# Antibody mutations at a helical surface of Rad50

The target is the DNA repair protein Rad50 from Arcobacteraceae, possibly just one domain of it. The site is a mostly helical surface with an adjoining loop, mixing hydrophobic and charged side chains. All structures and outcomes here are computed, and none is measured.

Target sequence: MITIQMKLKDIIEKIMIPESKTFLNELDEMINNNTSTDDDLEAKKDMEYFLEELQTILKTIDNNQLNDKEAEEIYEKINFMLEMHHNEHLDNEI

Starting antibody Fv: VH: EVQLVESGGGLVKPGGSLKLSCAASGFTFSDWPMSWVRQTPEKRLELVAHILSVLGAKYYPDTVKGRFTISRDNAKNTLYLQMSSLKSEDTAMYYCTRDSPEPDGLDYWGQGTTLTVSS VL: DIVMTQSHKFMSTSVGDRVSITCKASQDIGSDLAWYQQRPGQSPKLLIYSASSRQTGVPDRFTGSGSGTDFTFTISSVQAEDLAVYYCQQSYDVIGTFGGGTKLEIK

Numbering is sequential along each chain, and antibody residues are marked heavy or light.

In the starting model, heavy Leu52, Val54, Leu55 and Ala57 of CDR-H2 cover a patch formed by target Phe50, Ile57, Ile74 and Ile78, and this loop also hydrogen bonds to target Glu53. Heavy Tyr59 meets target Thr60 and Leu66, while heavy Pro101 rests on target Tyr49. The light chain's CDR-L3 reaches target Lys59, Thr60 and Gln65.

Each candidate is made from, and compared with, the working design, meaning the best one so far.

## Heavy D31K

Heavy D31K is predicted to improve binding. In CDR-H1, heavy Asp31 sits near target Asp46, a like charge. Lysine lies against that aspartate and forms salt bridges with it and target Glu42. Turning repulsion into attraction is the likely benefit, and this candidate becomes the working design.

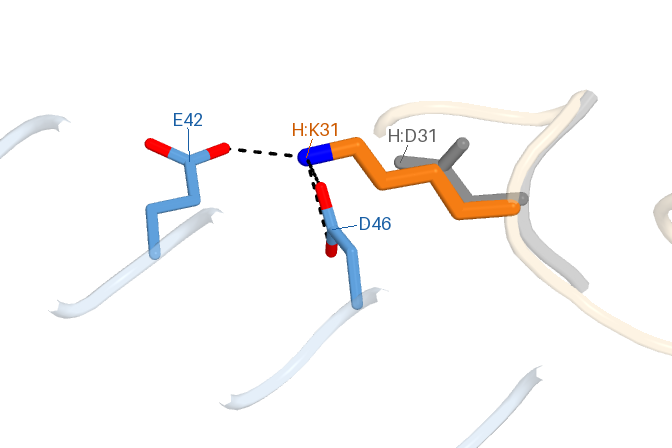
Heavy D31K beside target Glu42 and Asp46, with the old side chain in gray, the new one in orange and target residues in blue. In every panel, a dashed line is a polar contact in that particular model; only those that persist from model to model count as bonds in the text.

## Heavy L55Y

With heavy L55Y, predicted binding is much weaker. This CDR-H2 leucine nestles among target Phe50, Ile57, Ile74 and Ile78, and its backbone hydrogen bonds to target Glu53. The tyrosine version cannot be placed reliably. A larger, rigid ring with a polar tip probably fits this greasy patch poorly, so leucine stays.

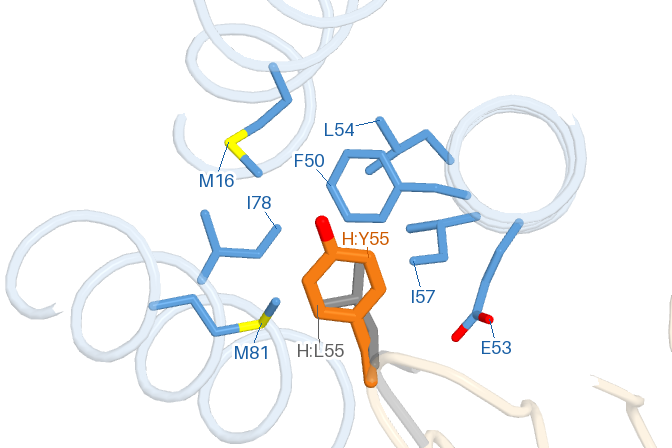
Heavy L55Y with target Phe50, Glu53, Ile57, Ile78 and neighboring residues.

## Heavy A57F

The modelled interface deteriorates sharply with heavy A57F. The alanine, also in CDR-H2, tucks its methyl group against target Ile57 and Ile74. Phenylalanine gives no dependable complex, which suggests too little room for a ring despite the hydrophobic surroundings.

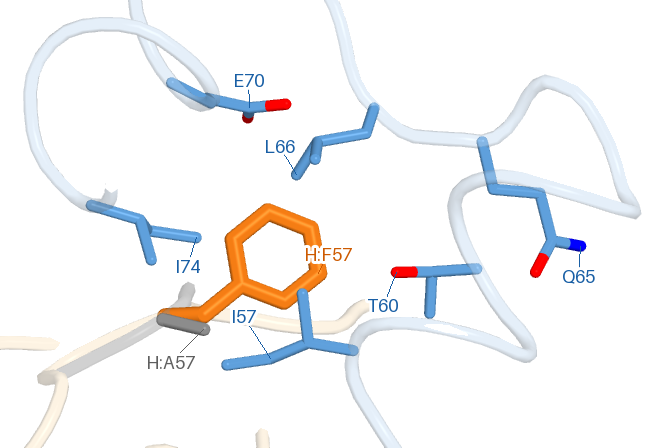
Heavy A57F among target Ile57, Thr60, Leu66, Glu70 and Ile74.

## Heavy K31L

Heavy K31L is predicted to bind far more weakly. Leucine cannot make the lysine's salt bridges to target Glu42 and Asp46, and the binding geometry becomes uncertain. Lost charge is only a partial explanation, since the original aspartate did support a complex. A hydrophobic side chain may be especially unwelcome beside these acids.

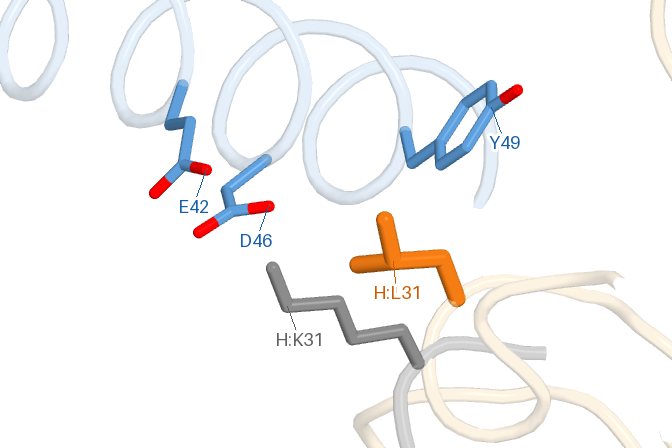
Heavy K31L near target Glu42, Asp46 and Tyr49.

## Heavy A57P

Predicted binding is much weaker with heavy A57P. Alanine's contacts with target Ile57 and Ile74 give way to an unreliable model. Proline is compact, but it restricts the backbone and removes an amide hydrogen, so it may distort CDR-H2. Alanine is kept.

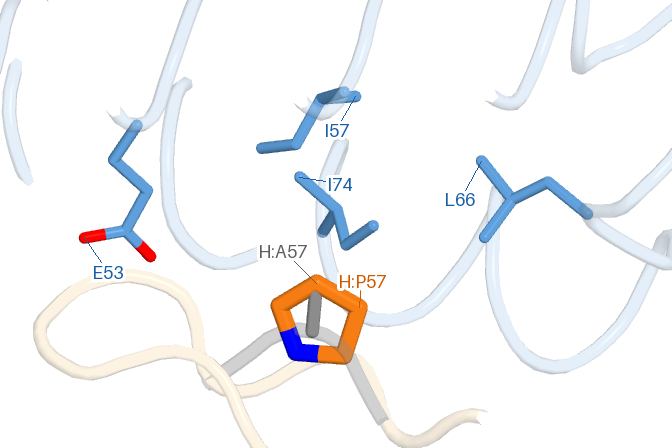
Heavy A57P with target Glu53, Ile57, Leu66 and Ile74.

## Heavy K58N + light Y92F + light D93N

Together, heavy K58N + light Y92F + light D93N are predicted to impair binding severely. Beforehand, heavy Lys58 in CDR-H2 only grazes target Leu66 and Glu70. In CDR-L3, the light Tyr92 backbone hydrogen bonds to target Lys59, and light Asp93 bonds to target Gln65. The candidate removes charges and a hydroxyl, but it has no trustworthy placement, and no single mutation can be blamed.

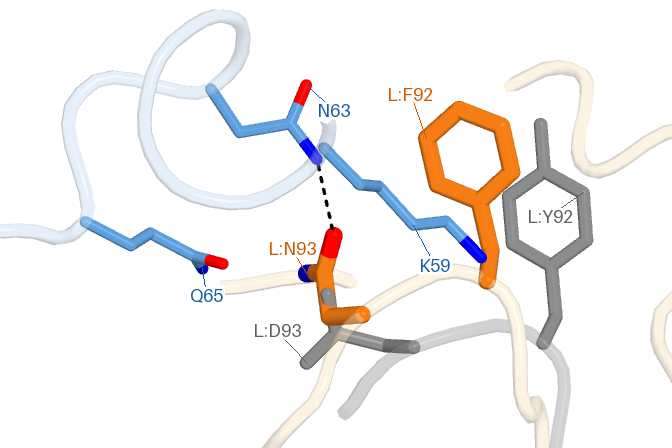
Light Y92F + light D93N near target Lys59, Asn63 and Gln65.

## Heavy Y59H

The modelled interaction gets much weaker with heavy Y59H. This CDR-H2 tyrosine hydrogen bonds to target Thr60 and lies against both Thr60 and Leu66. With histidine, no convincing complex emerges. Its shorter, more polar side chain probably cannot supply the same reach and packing surface.

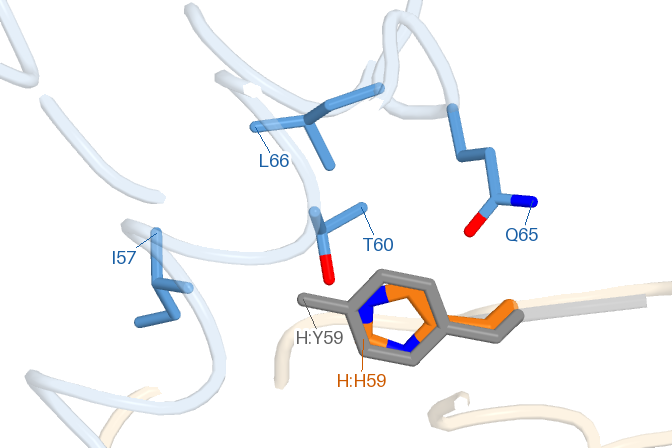
Heavy Y59H with target Ile57, Thr60, Gln65 and Leu66.

## Heavy K31Y + heavy S53M + heavy L55W

Heavy K31Y + heavy S53M + heavy L55W leaves predicted binding far weaker. It gives up the salt bridges to target Glu42 and Asp46, replaces the CDR-H2 serine that hydrogen bonds to target Glu53, and puts a bulky indole at the hydrophobic patch. The resulting arrangement is uncertain. Crowding and lost charge are both plausible causes, and they cannot be separated here.

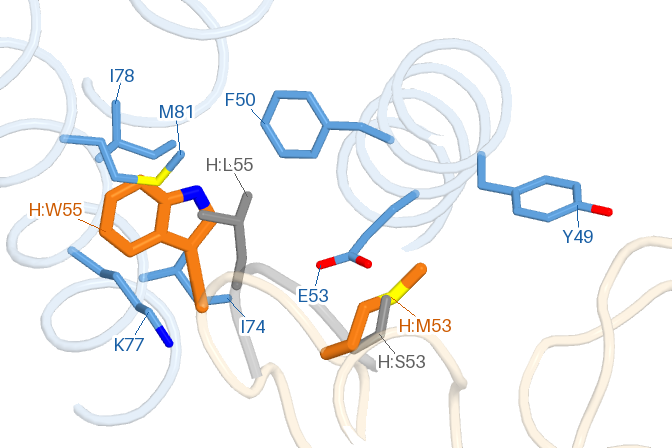
Heavy S53M + heavy L55W, laid onto the earlier design's pose, near target Tyr49, Phe50, Glu53, Ile74 and Ile78.

## Heavy L52V + heavy L55Q + heavy Y59D

The modelled interface deteriorates badly with heavy L52V + heavy L55Q + heavy Y59D. Valine shortens the leucine that touches target Glu53 and Ile57. Glutamine brings polarity to the patch around target Phe50, and aspartate removes the ring beside target Thr60 and Leu66. No reliable complex remains, perhaps because CDR-H2 sheds so much nonpolar surface at once.

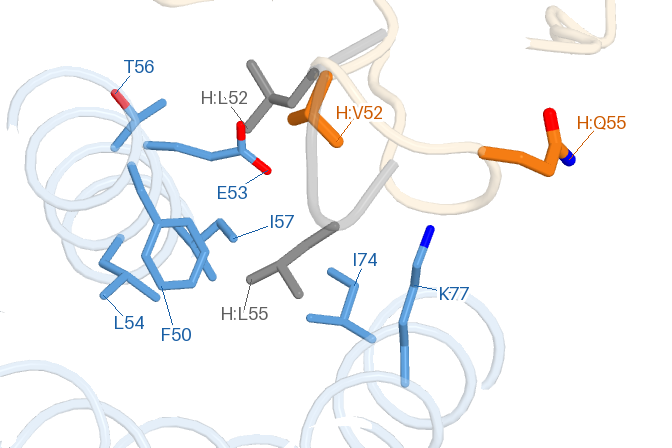
Heavy L52V + heavy L55Q, laid onto the earlier design's pose, near target Phe50, Glu53, Ile57 and Ile74.

## Heavy S53N + light Y92T + light D93Y

The combination heavy S53N + light Y92T + light D93Y is predicted to bind much more weakly. Heavy Asn53 touches target Glu53 without the serine's hydrogen bonds. Light Thr92 keeps the backbone bond to target Lys59, while light Tyr93 trades the bond to target Gln65 for packing against Asn63 and Gln65.

New contacts appear elsewhere, including heavy Trp32 against target Tyr49. The added packing apparently fails to make up for the disturbed polar contacts, though each mutation's share is unknown.

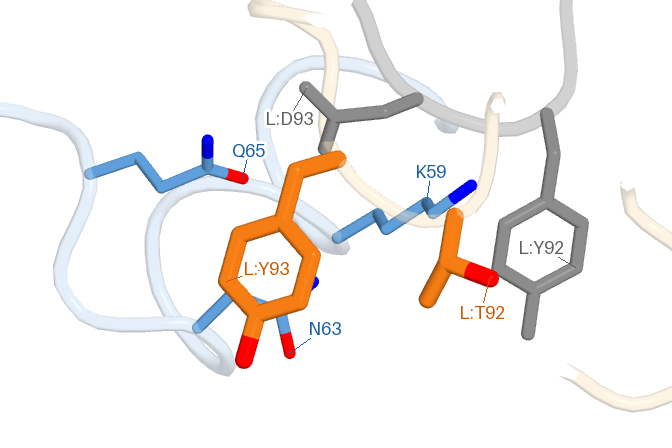
Light Y92T + light D93Y beside target Lys59, Asn63 and Gln65.

## Heavy S53L + light Y92F + light D93T

Heavy S53L + light Y92F + light D93T is predicted to impair binding greatly. The original residues hydrogen bond to target Glu53, Lys59 and Gln65, respectively, and the candidate cannot be positioned with confidence. The light Tyr92 bond uses backbone, which phenylalanine retains, so the other mutations are more obvious suspects, but this remains an inference.

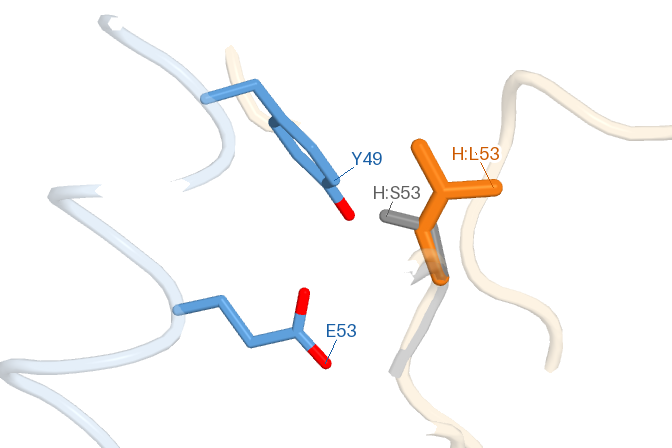
Heavy S53L near target Tyr49 and Glu53.

## Heavy V54T

Predicted binding is essentially unchanged by heavy V54T. Threonine has nearly valine's shape and preserves this CDR-H2 position's contact with target Phe50 and backbone bond to target Glu53. It adds a side-chain bond to Glu53 but loses a backbone bond to target Lys77, while heavy Leu52 gains contact with target Thr56. These changes seem to cancel, and valine stays.

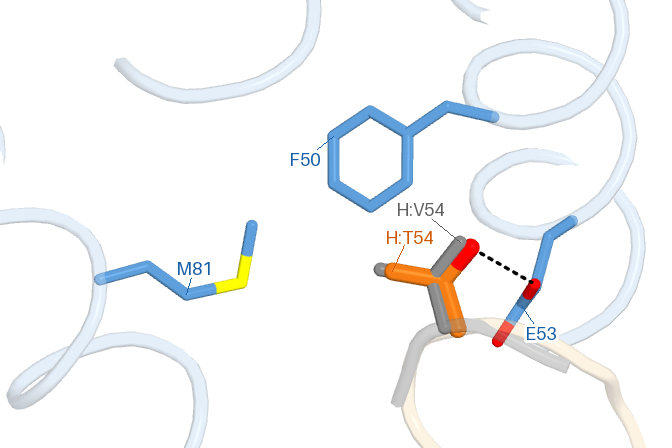
Heavy V54T with target Phe50, Glu53 and Met81.

## Heavy G56E + heavy E102D + light G96A

The modelled interaction gets stronger with heavy G56E + heavy E102D + light G96A. Heavy Gly56 in CDR-H2 hardly reaches target Glu53, whereas glutamate lies along target Lys77 and forms a salt bridge with it. Heavy 102 in CDR-H3 only brushes target Tyr49 before and after, and light 96 in CDR-L3 has no persistent target contact either way. Framework residue heavy Lys65 also gains a salt bridge to target Glu70.

The new charge pairs are a plausible explanation, but no mutation is tested alone. All three enter the working design.

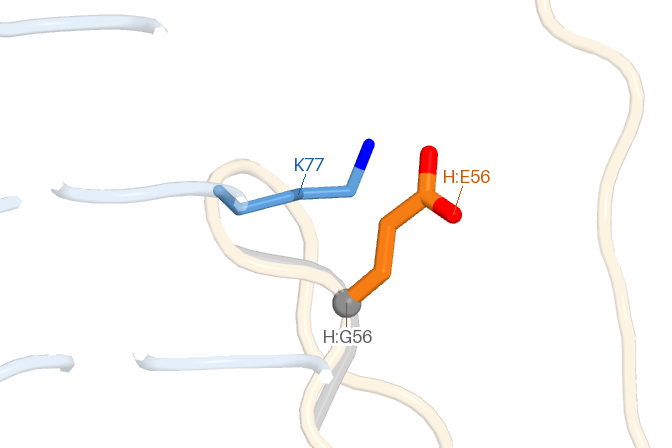
Heavy G56E beside target Lys77.

## Heavy K58N

Heavy K58N is predicted to bind more weakly. In the current working design, heavy Lys58 forms a salt bridge with target Glu73. Asparagine merely skims target Leu66 and Glu70. Heavy Glu56 also loses its packing against target Lys77, although heavy Val54 gains contact with target Glu53. Removing a positive charge near target acids probably accounts for the decline, so lysine remains.

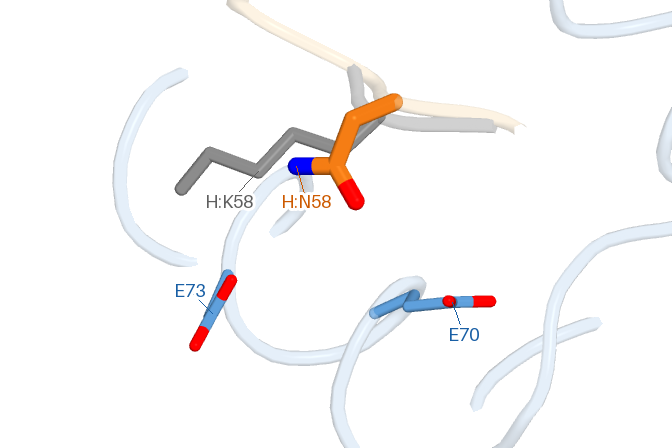
Heavy K58N near target Glu70 and Glu73.

## Light I95N

With light I95N, the modelled interface deteriorates greatly. Either side chain at this CDR-L3 position makes only marginal contact with target Gln65, so direct contacts do not explain the result. However, heavy Tyr59 loses its hydrogen bond to target Thr60 and its packing on Thr60 and Leu66. The isoleucine may support that tyrosine from across the heavy–light boundary, and it is retained.

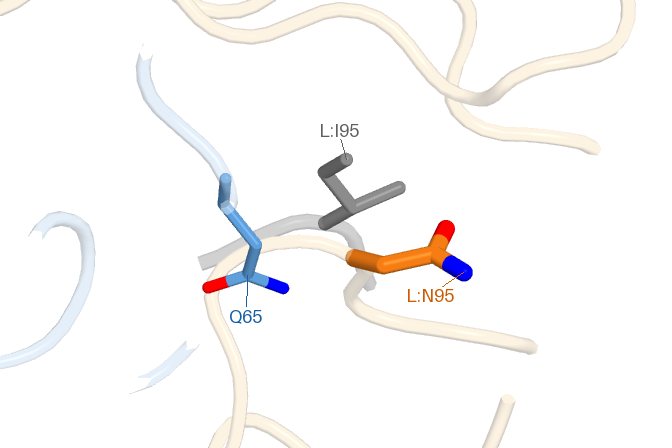
Light I95N beside target Gln65.

## Heavy S53L

On its own, heavy S53L makes predicted binding much weaker. Leucine keeps the backbone bond to target Glu53 but cannot make serine's side-chain bond. The changes spread: heavy Leu52 loses contact with target Ile57, heavy Glu56 stops packing on target Lys77, and heavy Lys65 loses its salt bridge to target Glu70. That pattern suggests the extra bulk displaces the loop.

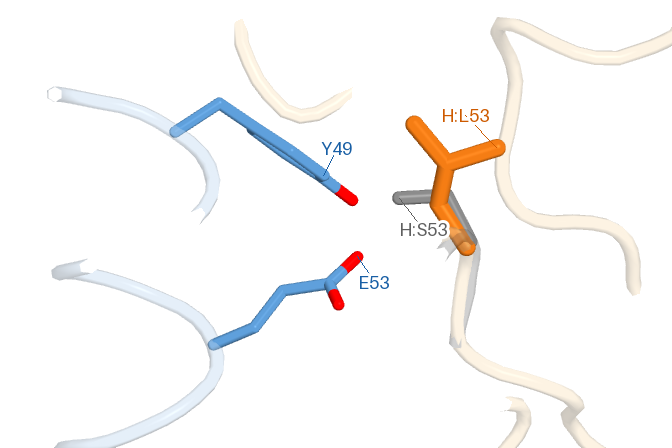
Heavy S53L with target Tyr49 and Glu53.

## Heavy D104N

Heavy D104N leaves the modelled interaction about the same. Neither aspartate nor asparagine at this CDR-H3 position makes lasting contact with the target, which probably explains why removing the charge matters so little. The working design keeps aspartate.

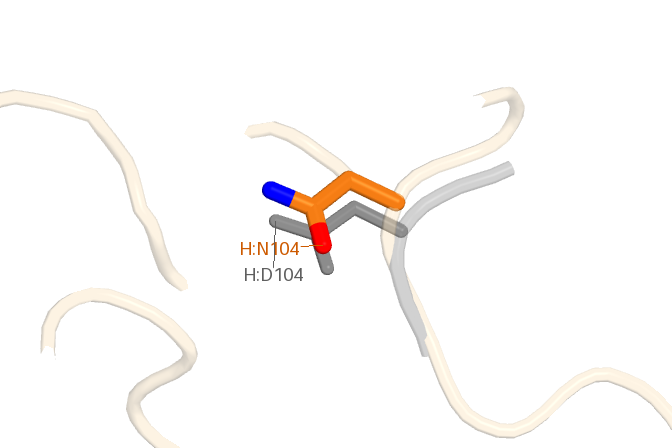
Heavy D104N, with no target residue close enough to be drawn.

## Heavy S53A

Heavy S53A is predicted to bind more tightly. Alanine keeps the backbone bond to target Glu53 and gives up the side-chain bond, so the contacts alone do not explain the gain. The hydroxyl may cost more to strip of water than its bond repays. Alongside the leucine, asparagine and methionine candidates, this suggests that small size matters most here. Alanine is carried forward.

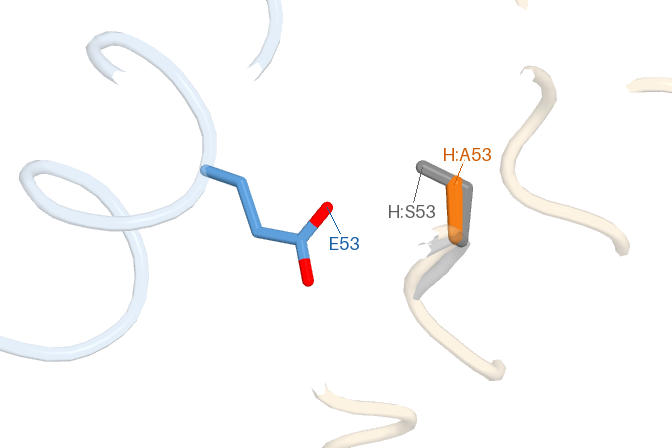
Heavy S53A beside target Glu53.

## The resulting design

The best design overall carries heavy D31K + heavy S53A + heavy G56E + heavy E102D + light G96A. Its predicted binding is far stronger than that of the starting antibody, and its interface is modelled with confidence.

Final sequence: VH: EVQLVESGGGLVKPGGSLKLSCAASGFTFSKWPMSWVRQTPEKRLELVAHILAVLEAKYYPDTVKGRFTISRDNAKNTLYLQMSSLKSEDTAMYYCTRDSPDPDGLDYWGQGTTLTVSS VL: DIVMTQSHKFMSTSVGDRVSITCKASQDIGSDLAWYQQRPGQSPKLLIYSASSRQTGVPDRFTGSGSGTDFTFTISSVQAEDLAVYYCQQSYDVIATFGGGTKLEIK

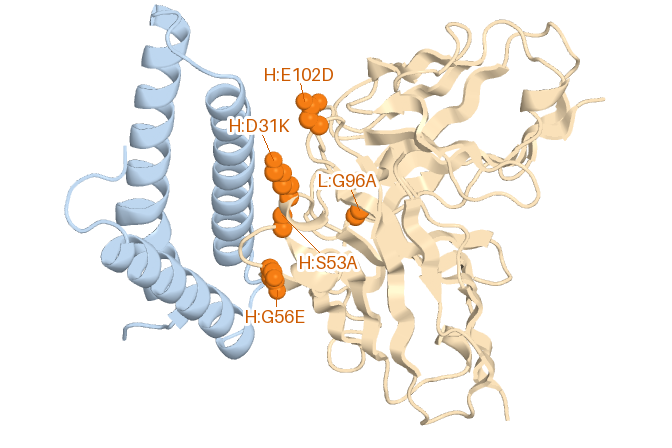
The whole final complex, with the target in pale blue, the antibody in pale orange and side chains that differ from the start as orange spheres.

## What this target wants from a binder

The predictions favor a closely fitted CDR-H2 over target Phe50, Ile57, Ile74 and Ile78, with backbone hydrogen bonds to target Glu53. That means leucine at heavy 52 and 55, alanine at heavy 53 and 57, and valine or threonine at heavy 54. Beside it, they favor heavy Tyr59 against target Thr60 and Leu66, apparently supported by hydrophobic light Ile95. Heavy Pro101 and light Tyr92, Asp93 and Val94 complete the footprint, though none is varied alone.

Around that core, the models favor complementary charges, most clearly heavy Lys31 facing target Glu42 and Asp46. Heavy Glu56 pairs with target Lys77 and heavy Lys65 with target Glu70, though their individual value is unresolved. Heavy Lys58 is preferred to asparagine, even if its bridge to target Glu73 is not a steady feature.

The predictions argue against extra bulk at heavy 53, 55 or 57, proline at heavy 57, an acidic or hydrophobic residue at heavy 31, histidine at heavy 59, and a polar replacement for light Ile95.